# A nanobody against Balneolaceae Cas2, mutation by mutation

The surface covered by this nanobody joined a helix face, several strands and their neighboring loops, mixing hydrophobic side chains with charges of both signs. It belonged to the CRISPR-associated endoribonuclease Cas2 from Balneolaceae. Every structure and binding effect described here was predicted by computation, not measured.

Target sequence: MWVIVMFDLPVDTKAAIKEANDFRIRIKKDGFMMMQLSVYSRHCPSRENADVHERRIKKILPPDGEVRIMRITDKQFGKMKIFHGKRRKATEKAPKQLQMF

Starting nanobody: QVQLVESGGGSAQPGGSLRLSCAVSGSNYLIDSLGWFRQAPGKQRELVARIRKLFGSTNYADSVKGRFTISRDNGWNTVYLQSNSLKPEDSAVYYCNVAAYDLEAEELESYWGQGTQVTVSS

Co-folded model of the target and the binder:
Amino acid sequence: MWVIVMFDLPVDTKAAIKEANDFRIRIKKDGFMMMQLSVYSRHCPSRENADVHERRIKKILPPDGEVRIMRITDKQFGKMKIFHGKRRKATEKAPKQLQMF
Amino acid sequence: QVQLVESGGGSAQPGGSLRLSCAVSGSNYLIDSLGWFRQAPGKQRELVARIRKLFGSTNYADSVKGRFTISRDNGWNTVYLQSNSLKPEDSAVYYCNVAAYDLEAEELESYWGQGTQVTVSS
């Protein structure tokens, strides 16, 4: 299962930029990886694990802006079509599940 | 680094129009959004308009809504501000702004132009 986080955060002040960067740092520390600017994903081996990481995002939401969270299956993620212009590209692979030591 | 070069400022009569342009150049960044701010003497710098790349949404200050239009080229290398129905209250230094993700520093940064003066006669 993959958790995907997409966001549109304020950037009009130094404080807003700091909040946006702090949010990016915190989700990266929680194992999310950037797919595109402001689009992050994390592989979660179970529904229960996805619930944990979604709750962690909800606890660290910036004070302003829009954050969207969705879940897709490994099958749906593997079927994702990626293009550079009109050229198709392969999707990201799930991380190894035993790298938590 | 991101570099910003503004043009199109100057003088106008009330009811007139000006088109501001800002060229964005550099390497190793991803554009989040492009915007215009302004600062009149003795006042705080205020947002005029911003256009965001991800969903293409625009945001305008209430004082310019319906009169000003922000736009950009297809490559996101130039942002424009079409300023119509100009008023003396629009007189200010106008600043181009870019919010961009620095690929090396791995953080979002804000970049500012040097400003261009817009003067609307009273």
């Amino acid at each position: 299962m993959w958790v995907i986080v997409m966001f549109d955060l304020p950037v009009d002040t130094k404080a807003a930029i700091k909040e946006a960067n702090d949010f990016r740092i915190r989700i990266k520390k929680d194992g999310f990886m950037m797919m595109q600017l402001s689009v992050y994903s994390r592989h979660c081996p179970s529904r229960e694990n996805a619930d944990v990481h979604e709750r962690r995002i909800k606890k660290i939401l910036p004070p302003d802006g829009e954050v969207r969270i969705m879940r897709i299956t490994d099958k749906q993620f593997g079927k994702m079509k990626i293009f550079h212009g009109k050229r198709r590209k392969a999707t990201e692979k799930a991380p190894k599940q035993l790298q938590m030591f | 680094q991101v570099q910003l070069v503004e043009s199109g400022g100057g003088s106008a009569q009330p009811g007139g129009s000006l088109r501001l342009s800002c060229a964005v150049s550099g390497s190793n960044y991803l554009i989040d959004s492009l915007g215009w701010f302004r600062q009149a003497p003795g006042k705080q710098r205020e947002l005029v308009a911003r256009i965001r790349k991800l969903f293409g949404s625009t945001n305008y200050a209430d004082s310019v809504k319906g009169r000003f239009t922000i736009s950009r080229d297809n490559g996101w290398n130039t942002v424009y501000l079409q300023s119509n129905s100009l008023k003396p209250e629009d007189s200010a230094v106008y600043y181009c702004n870019v919010a961009a993700y620095d690929l090396e520093a791995e953080e979002l940064e804000s970049y500012w132009g040097q400003g261009t003066q817009v003067t609307v006669s009273s």

Numbering runs sequentially along each chain, not by an antibody scheme. Each trial mutated the best binder so far, the incumbent, and was compared with it.

## Trial 1: E to P at position 107, S to Q at position 110

The predicted verdict on this CDR3 pair was much worse binding. Binder S110 had rested against target I17, while E107 only grazed target N21. No reliable pose emerged. Proline may have distorted the loop, or glutamine crowded I17.

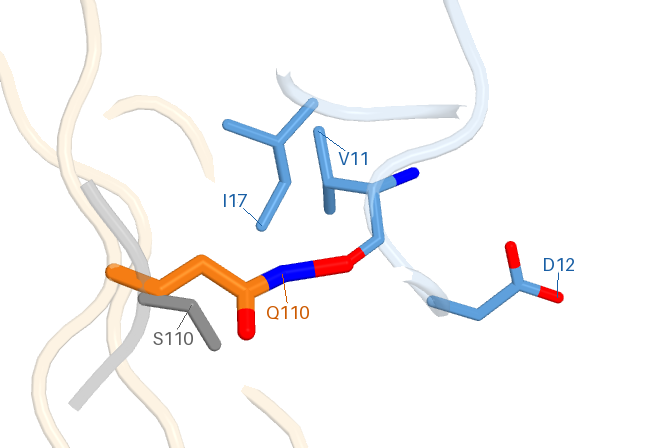
S to Q at position 110 near target V11, D12 and I17, with the old side chain gray, the new orange and target residues blue. Only one of the repeated predictions is pictured each time, with dashes for its possible hydrogen bonds; the text follows the consensus of the predictions, so the two can differ.

## Trial 2: R to E at position 50, E to I at position 106, L to N at position 108

This variant was expected to bind far less tightly than the incumbent. Binder R50 and E106 had formed salt bridges with target D12 and K28, respectively, and L108 had covered target V11 and I17. The complex could not be modelled confidently, perhaps because E50 brought negative charge toward D12 while the other mutations removed attractions.

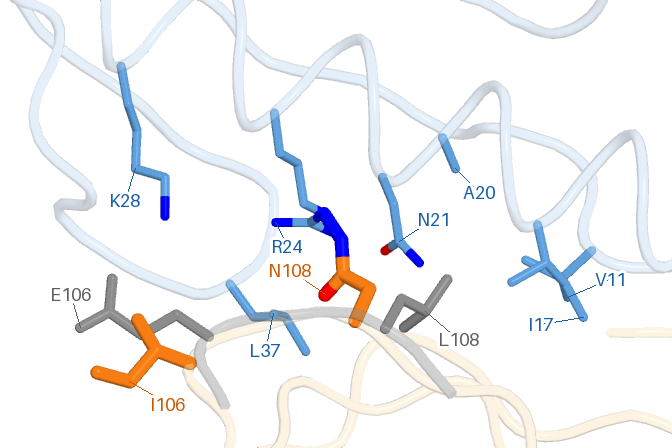
Binder mutations to N108 and I106, with target V11, I17, N21 and K28.

## Trial 3: S to I at position 33, A to I at position 99, L to H at position 108

Within the binder, these changes sharply decreased predicted affinity. All lay near target V11, which S33 brushed and A99 and L108 contacted. Added bulk and a polar histidine may have disrupted this hydrophobic cluster, but no dependable pose showed how.

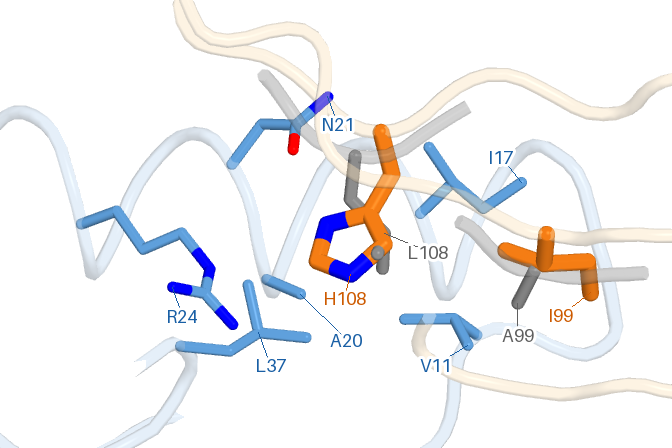
Binder mutations to H108 and I99, with target V11, I17 and N21.

## Trial 4: L to I at position 30, A to T at position 99, Y to S at position 101, L to Q at position 108

What followed was a large predicted impairment, with an uncertain pose. Binder L30 and Y101 had shared target L37, and Y101 also reached target R24 and M34. Serine and glutamine probably offered too little nonpolar surface to replace Y101 and L108.

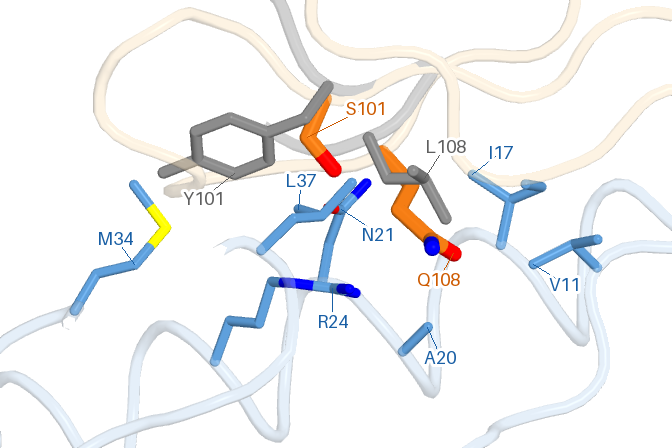
Binder mutations to Q108 and S101, laid onto the earlier pose, with target I17, R24, M34 and L37.

## Trial 5: S to D at position 33, R to Q at position 50, R to N at position 52, A to F at position 99

Modelled binding worsened greatly, and the binder could not be placed reliably. Its CDR2 arginines, R50 and R52, had paired with target D12 and D8, respectively. Neutral amides cannot form those salt bridges, and F99 may also have crowded target V11.

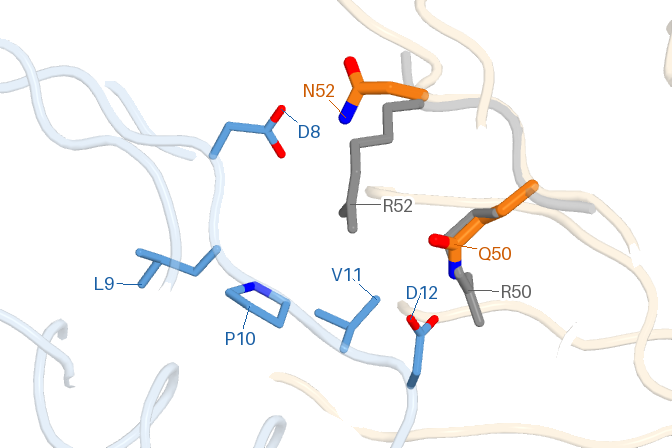
Binder mutations to N52 and Q50, laid onto the earlier pose, with target D8, L9, V11 and D12.

## Trial 6: R to S at position 52, A to S at position 99, Y to F at position 101, E to G at position 106

The variant was predicted to bind less tightly. Binder S52 hydrogen-bonded to target D8 but lacked arginine's salt bridge and its bond to the target L9 backbone. S99 still met target V11, F101 retained only target L37, and G106 lost target K28. Binder R50 also released target D12, so the cost was probably distributed.

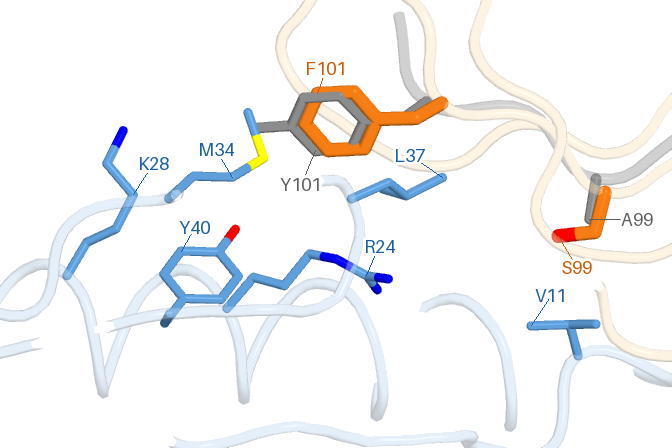
Binder mutations to F101 and S99, with target V11, R24, M34 and L37.

## Trial 7: A to V at position 99, E to G at position 106

These changes left predicted affinity about the same, and neither was kept. Binder V99 contacted target V11 as alanine had, while L108 moved from target V11 and I17 to R24. G106 gave up the salt bridge to target K28, suggesting that it was dispensable or that valine compensated.

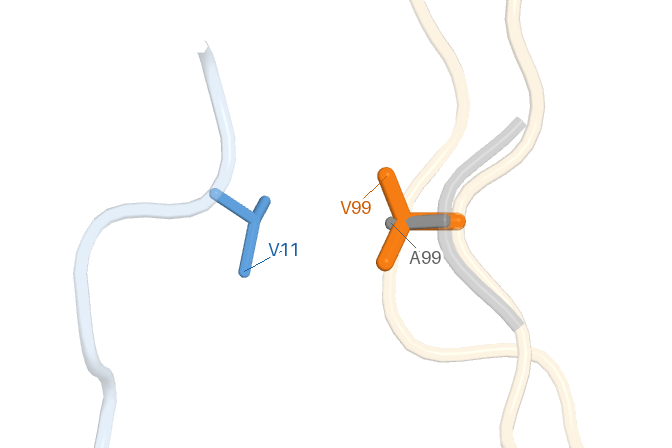
A to V at position 99, with target V11.

## Trial 8: D to R at position 32, R to Y at position 50

A severe impairment was predicted, without a credible pose. Binder D32 had lain loosely near target R24, where arginine might be repelled. Tyrosine could not replace the charge pairing of binder R50 with target D12.

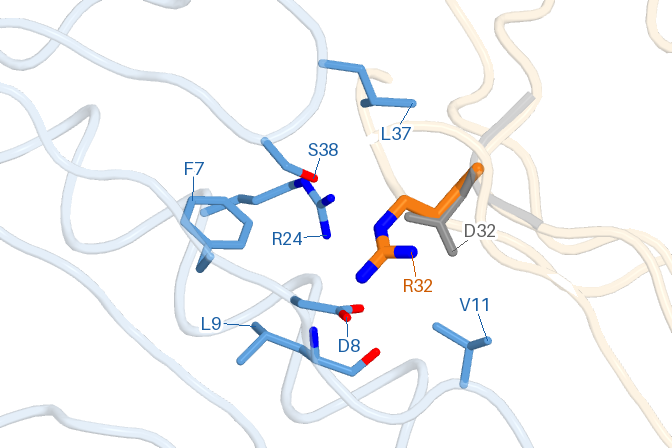
D to R at position 32, laid onto the earlier pose, with target V11, R24, L37 and S38.

## Trial 9: R to K at position 52, S to R at position 57

The computed verdict was improved binding, and this variant became the incumbent. Binder K52 preserved arginine's contacts with target D8 and L9. Where serine had scarcely reached D8, R57 formed salt bridges to target D8 and E66, plausibly outweighing its closeness to the positive target R68. The pose also shifted, and neither mutation was tested alone.

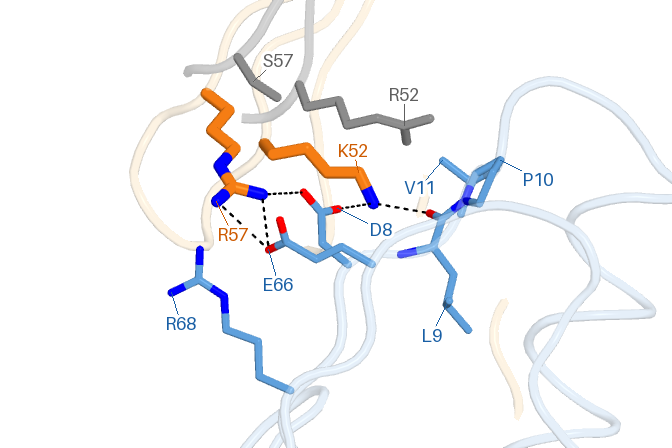
Binder mutations to K52 and R57, with target D8, L9, E66 and R68.

## Trial 10: K to R at position 52, L to Y at position 54, L to M at position 108

This variant was expected to bind less tightly. Binder R52 kept the salt bridge to target D8 but lost packing there, and Y54 settled against target L37. M108 exchanged target V11 and I17 for R24, retaining its backbone hydrogen bond to target N21. Binder framework residue L47 left target D12. Looser packing around the aspartates may have contributed.

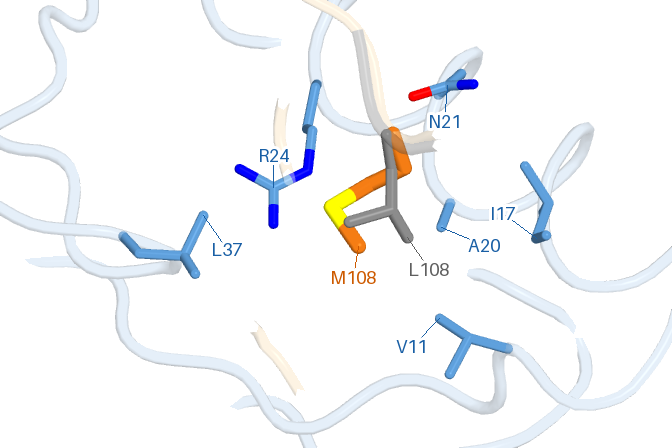
L to M at position 108, with target V11, I17, N21 and R24.

## Trial 11: G to Y at position 26, S to A at position 33, A to W at position 99, L to E at position 108

Together these mutations greatly lowered predicted affinity and left the pose unresolved. Binder G26 had made no lasting contact. Tryptophan was probably too large beside target V11, and glutamate brought charge where leucine had covered target V11 and I17.

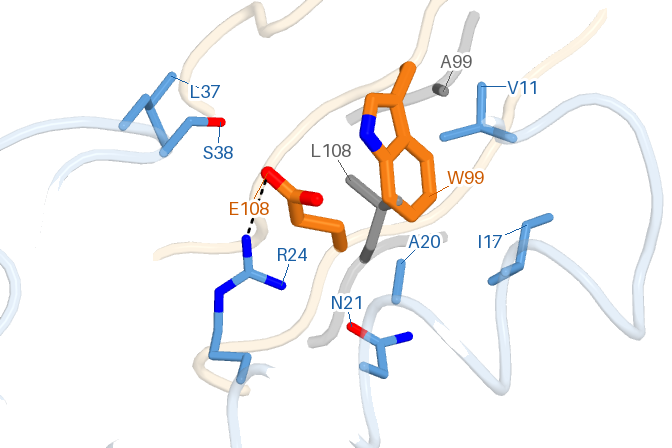
Binder mutations to E108 and W99, with target V11, I17 and N21.

## Trial 12: I to T at position 31, A to V at position 99, E to K at position 107

What followed was a predicted enhancement, and all three mutations were carried forward. Like their predecessors, binder T31 and K107 merely brushed target L37 and N21, respectively, and V99 contacted target V11. As in trial 7, binder L108 shifted onto target R24. These contacts did not explain the gain.

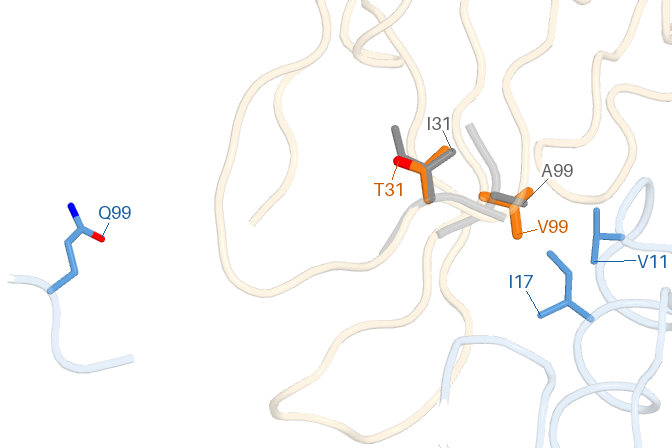
Binder mutations to V99 and T31, with target V11, I17 and Q99.

## Trial 13: L to F at position 30, D to K at position 32, S to V at position 33, L to I at position 54

Predicted binding worsened. Binder F30 kept target L37 and K32 gained packing on target V11 and L37, but I54 lost target D8. Binder R50 let go of target V11 and D12, and K52 lost the target L9 backbone. The larger CDR1 side chains may have displaced these CDR2 contacts.

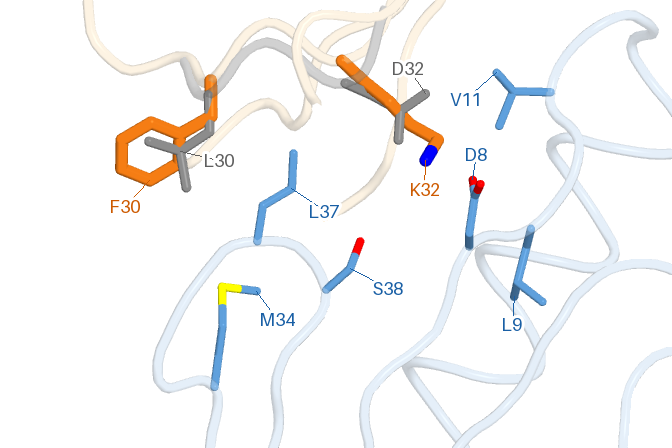
Binder mutations to K32 and F30, with target V11, M34 and L37.

## Trial 14: Y to E at position 101, L to M at position 108

The variant was expected to bind much less tightly. Binder E101 gained a salt bridge to target R24 and still touched L37, but abandoned M34. M108 retained leucine's contacts, while binder E106 traded its salt bridge to target K28 for a backbone hydrogen bond. The new charge pair apparently could not repay these losses.

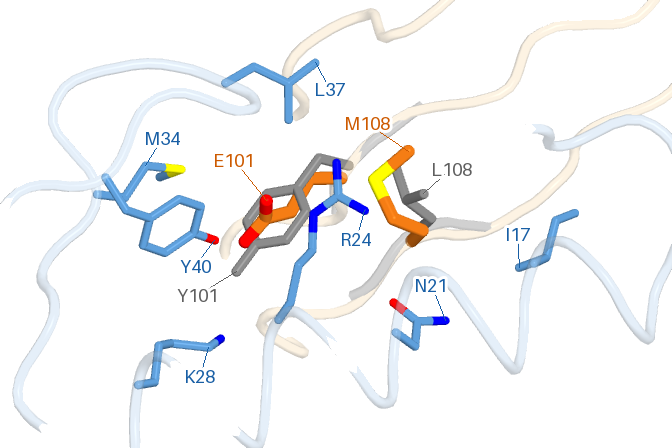
Binder mutations to E101 and M108, with target N21, R24, M34 and L37.

## Trial 15: D to A at position 32, Y to L at position 101

These changes decreased computed affinity, although binder L101 reached target R24, M34 and L37 just as tyrosine had. A32 remained peripheral. Binder V99 gained target I17, but R50 lost target V11 and L108 lost R24. Smaller side chains may have supported their neighbors less well.

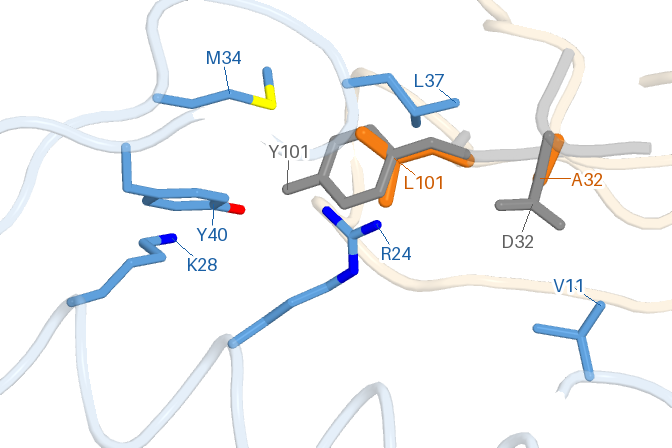
Binder mutations to L101 and A32, with target V11, R24, M34 and L37.

## Trial 16: F to Y at position 55, Y to E at position 101

The result was a large predicted impairment. Binder E101 paired with target R24 but left both M34 and L37. Y55 grazed target R68 instead of E66, and binder R57 lost its salt bridge to E66. Glutamate 101 had now fared badly with different partner mutations, implicating the loss of the aromatic ring.

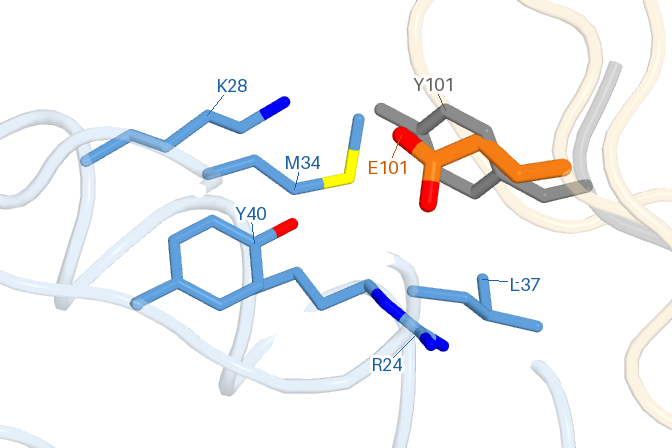
Y to E at position 101, with target R24, M34 and L37.

## Trial 17: F to W at position 55, D to P at position 102, E to V at position 109, S to A at position 110

The predicted verdict was improved binding, and the mutations were kept. Binder W55 only skimmed target E66 and R68, A110 stayed marginal to target I17, and P102 and V109 made no persistent contact. Binder Y101 even lost target R24. The contacts left the gain unexplained, though proline might have stiffened CDR3.

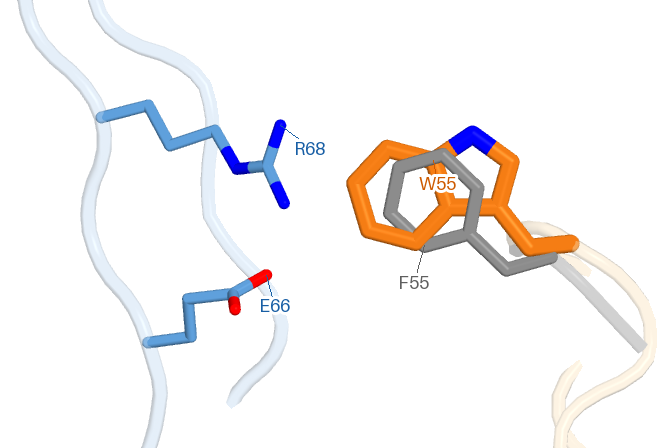
F to W at position 55, with target E66 and R68.

## What the target asked of a binder

The best design combined the mutations of trials 9, 12 and 17. It was predicted to bind far better than the start, with a confidently modelled interface.

Final nanobody: QVQLVESGGGSAQPGGSLRLSCAVSGSNYLTDSLGWFRQAPGKQRELVARIKKLWGRTNYADSVKGRFTISRDNGWNTVYLQSNSLKPEDSAVYYCNVVAYPLEAEKLVAYWGQGTQVTVSS

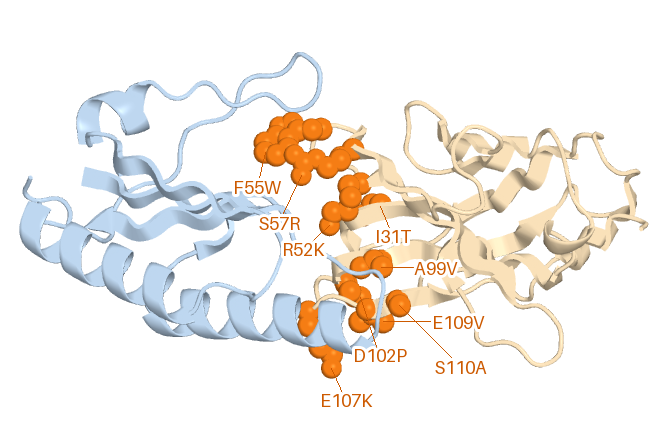
The final complex, target pale blue and binder pale orange, with side chains changed from the start as orange spheres.

The predictions favored positive CDR2 side chains facing the target's acidic residues: R50 for D12, K52 for D8, and R57 for D8 and E66. Binder L47 and L54 added packing against the aspartates.

They also favored hydrophobic cover, with a compact V99 on target V11, and L30 and an aromatic Y101 on target L37, the tyrosine also reaching M34. Binder L108 lay against target N21 and R24, its backbone bonded to N21. The salt bridge from binder E106 to target K28 persisted but appeared less essential.

Because mutations came in groups, the cautions remained inferences. The predictions argued against removing positive charge at binder positions 50 or 52, placing it at 32, or putting large side chains at 99, polar ones at 108 or glutamate at 101.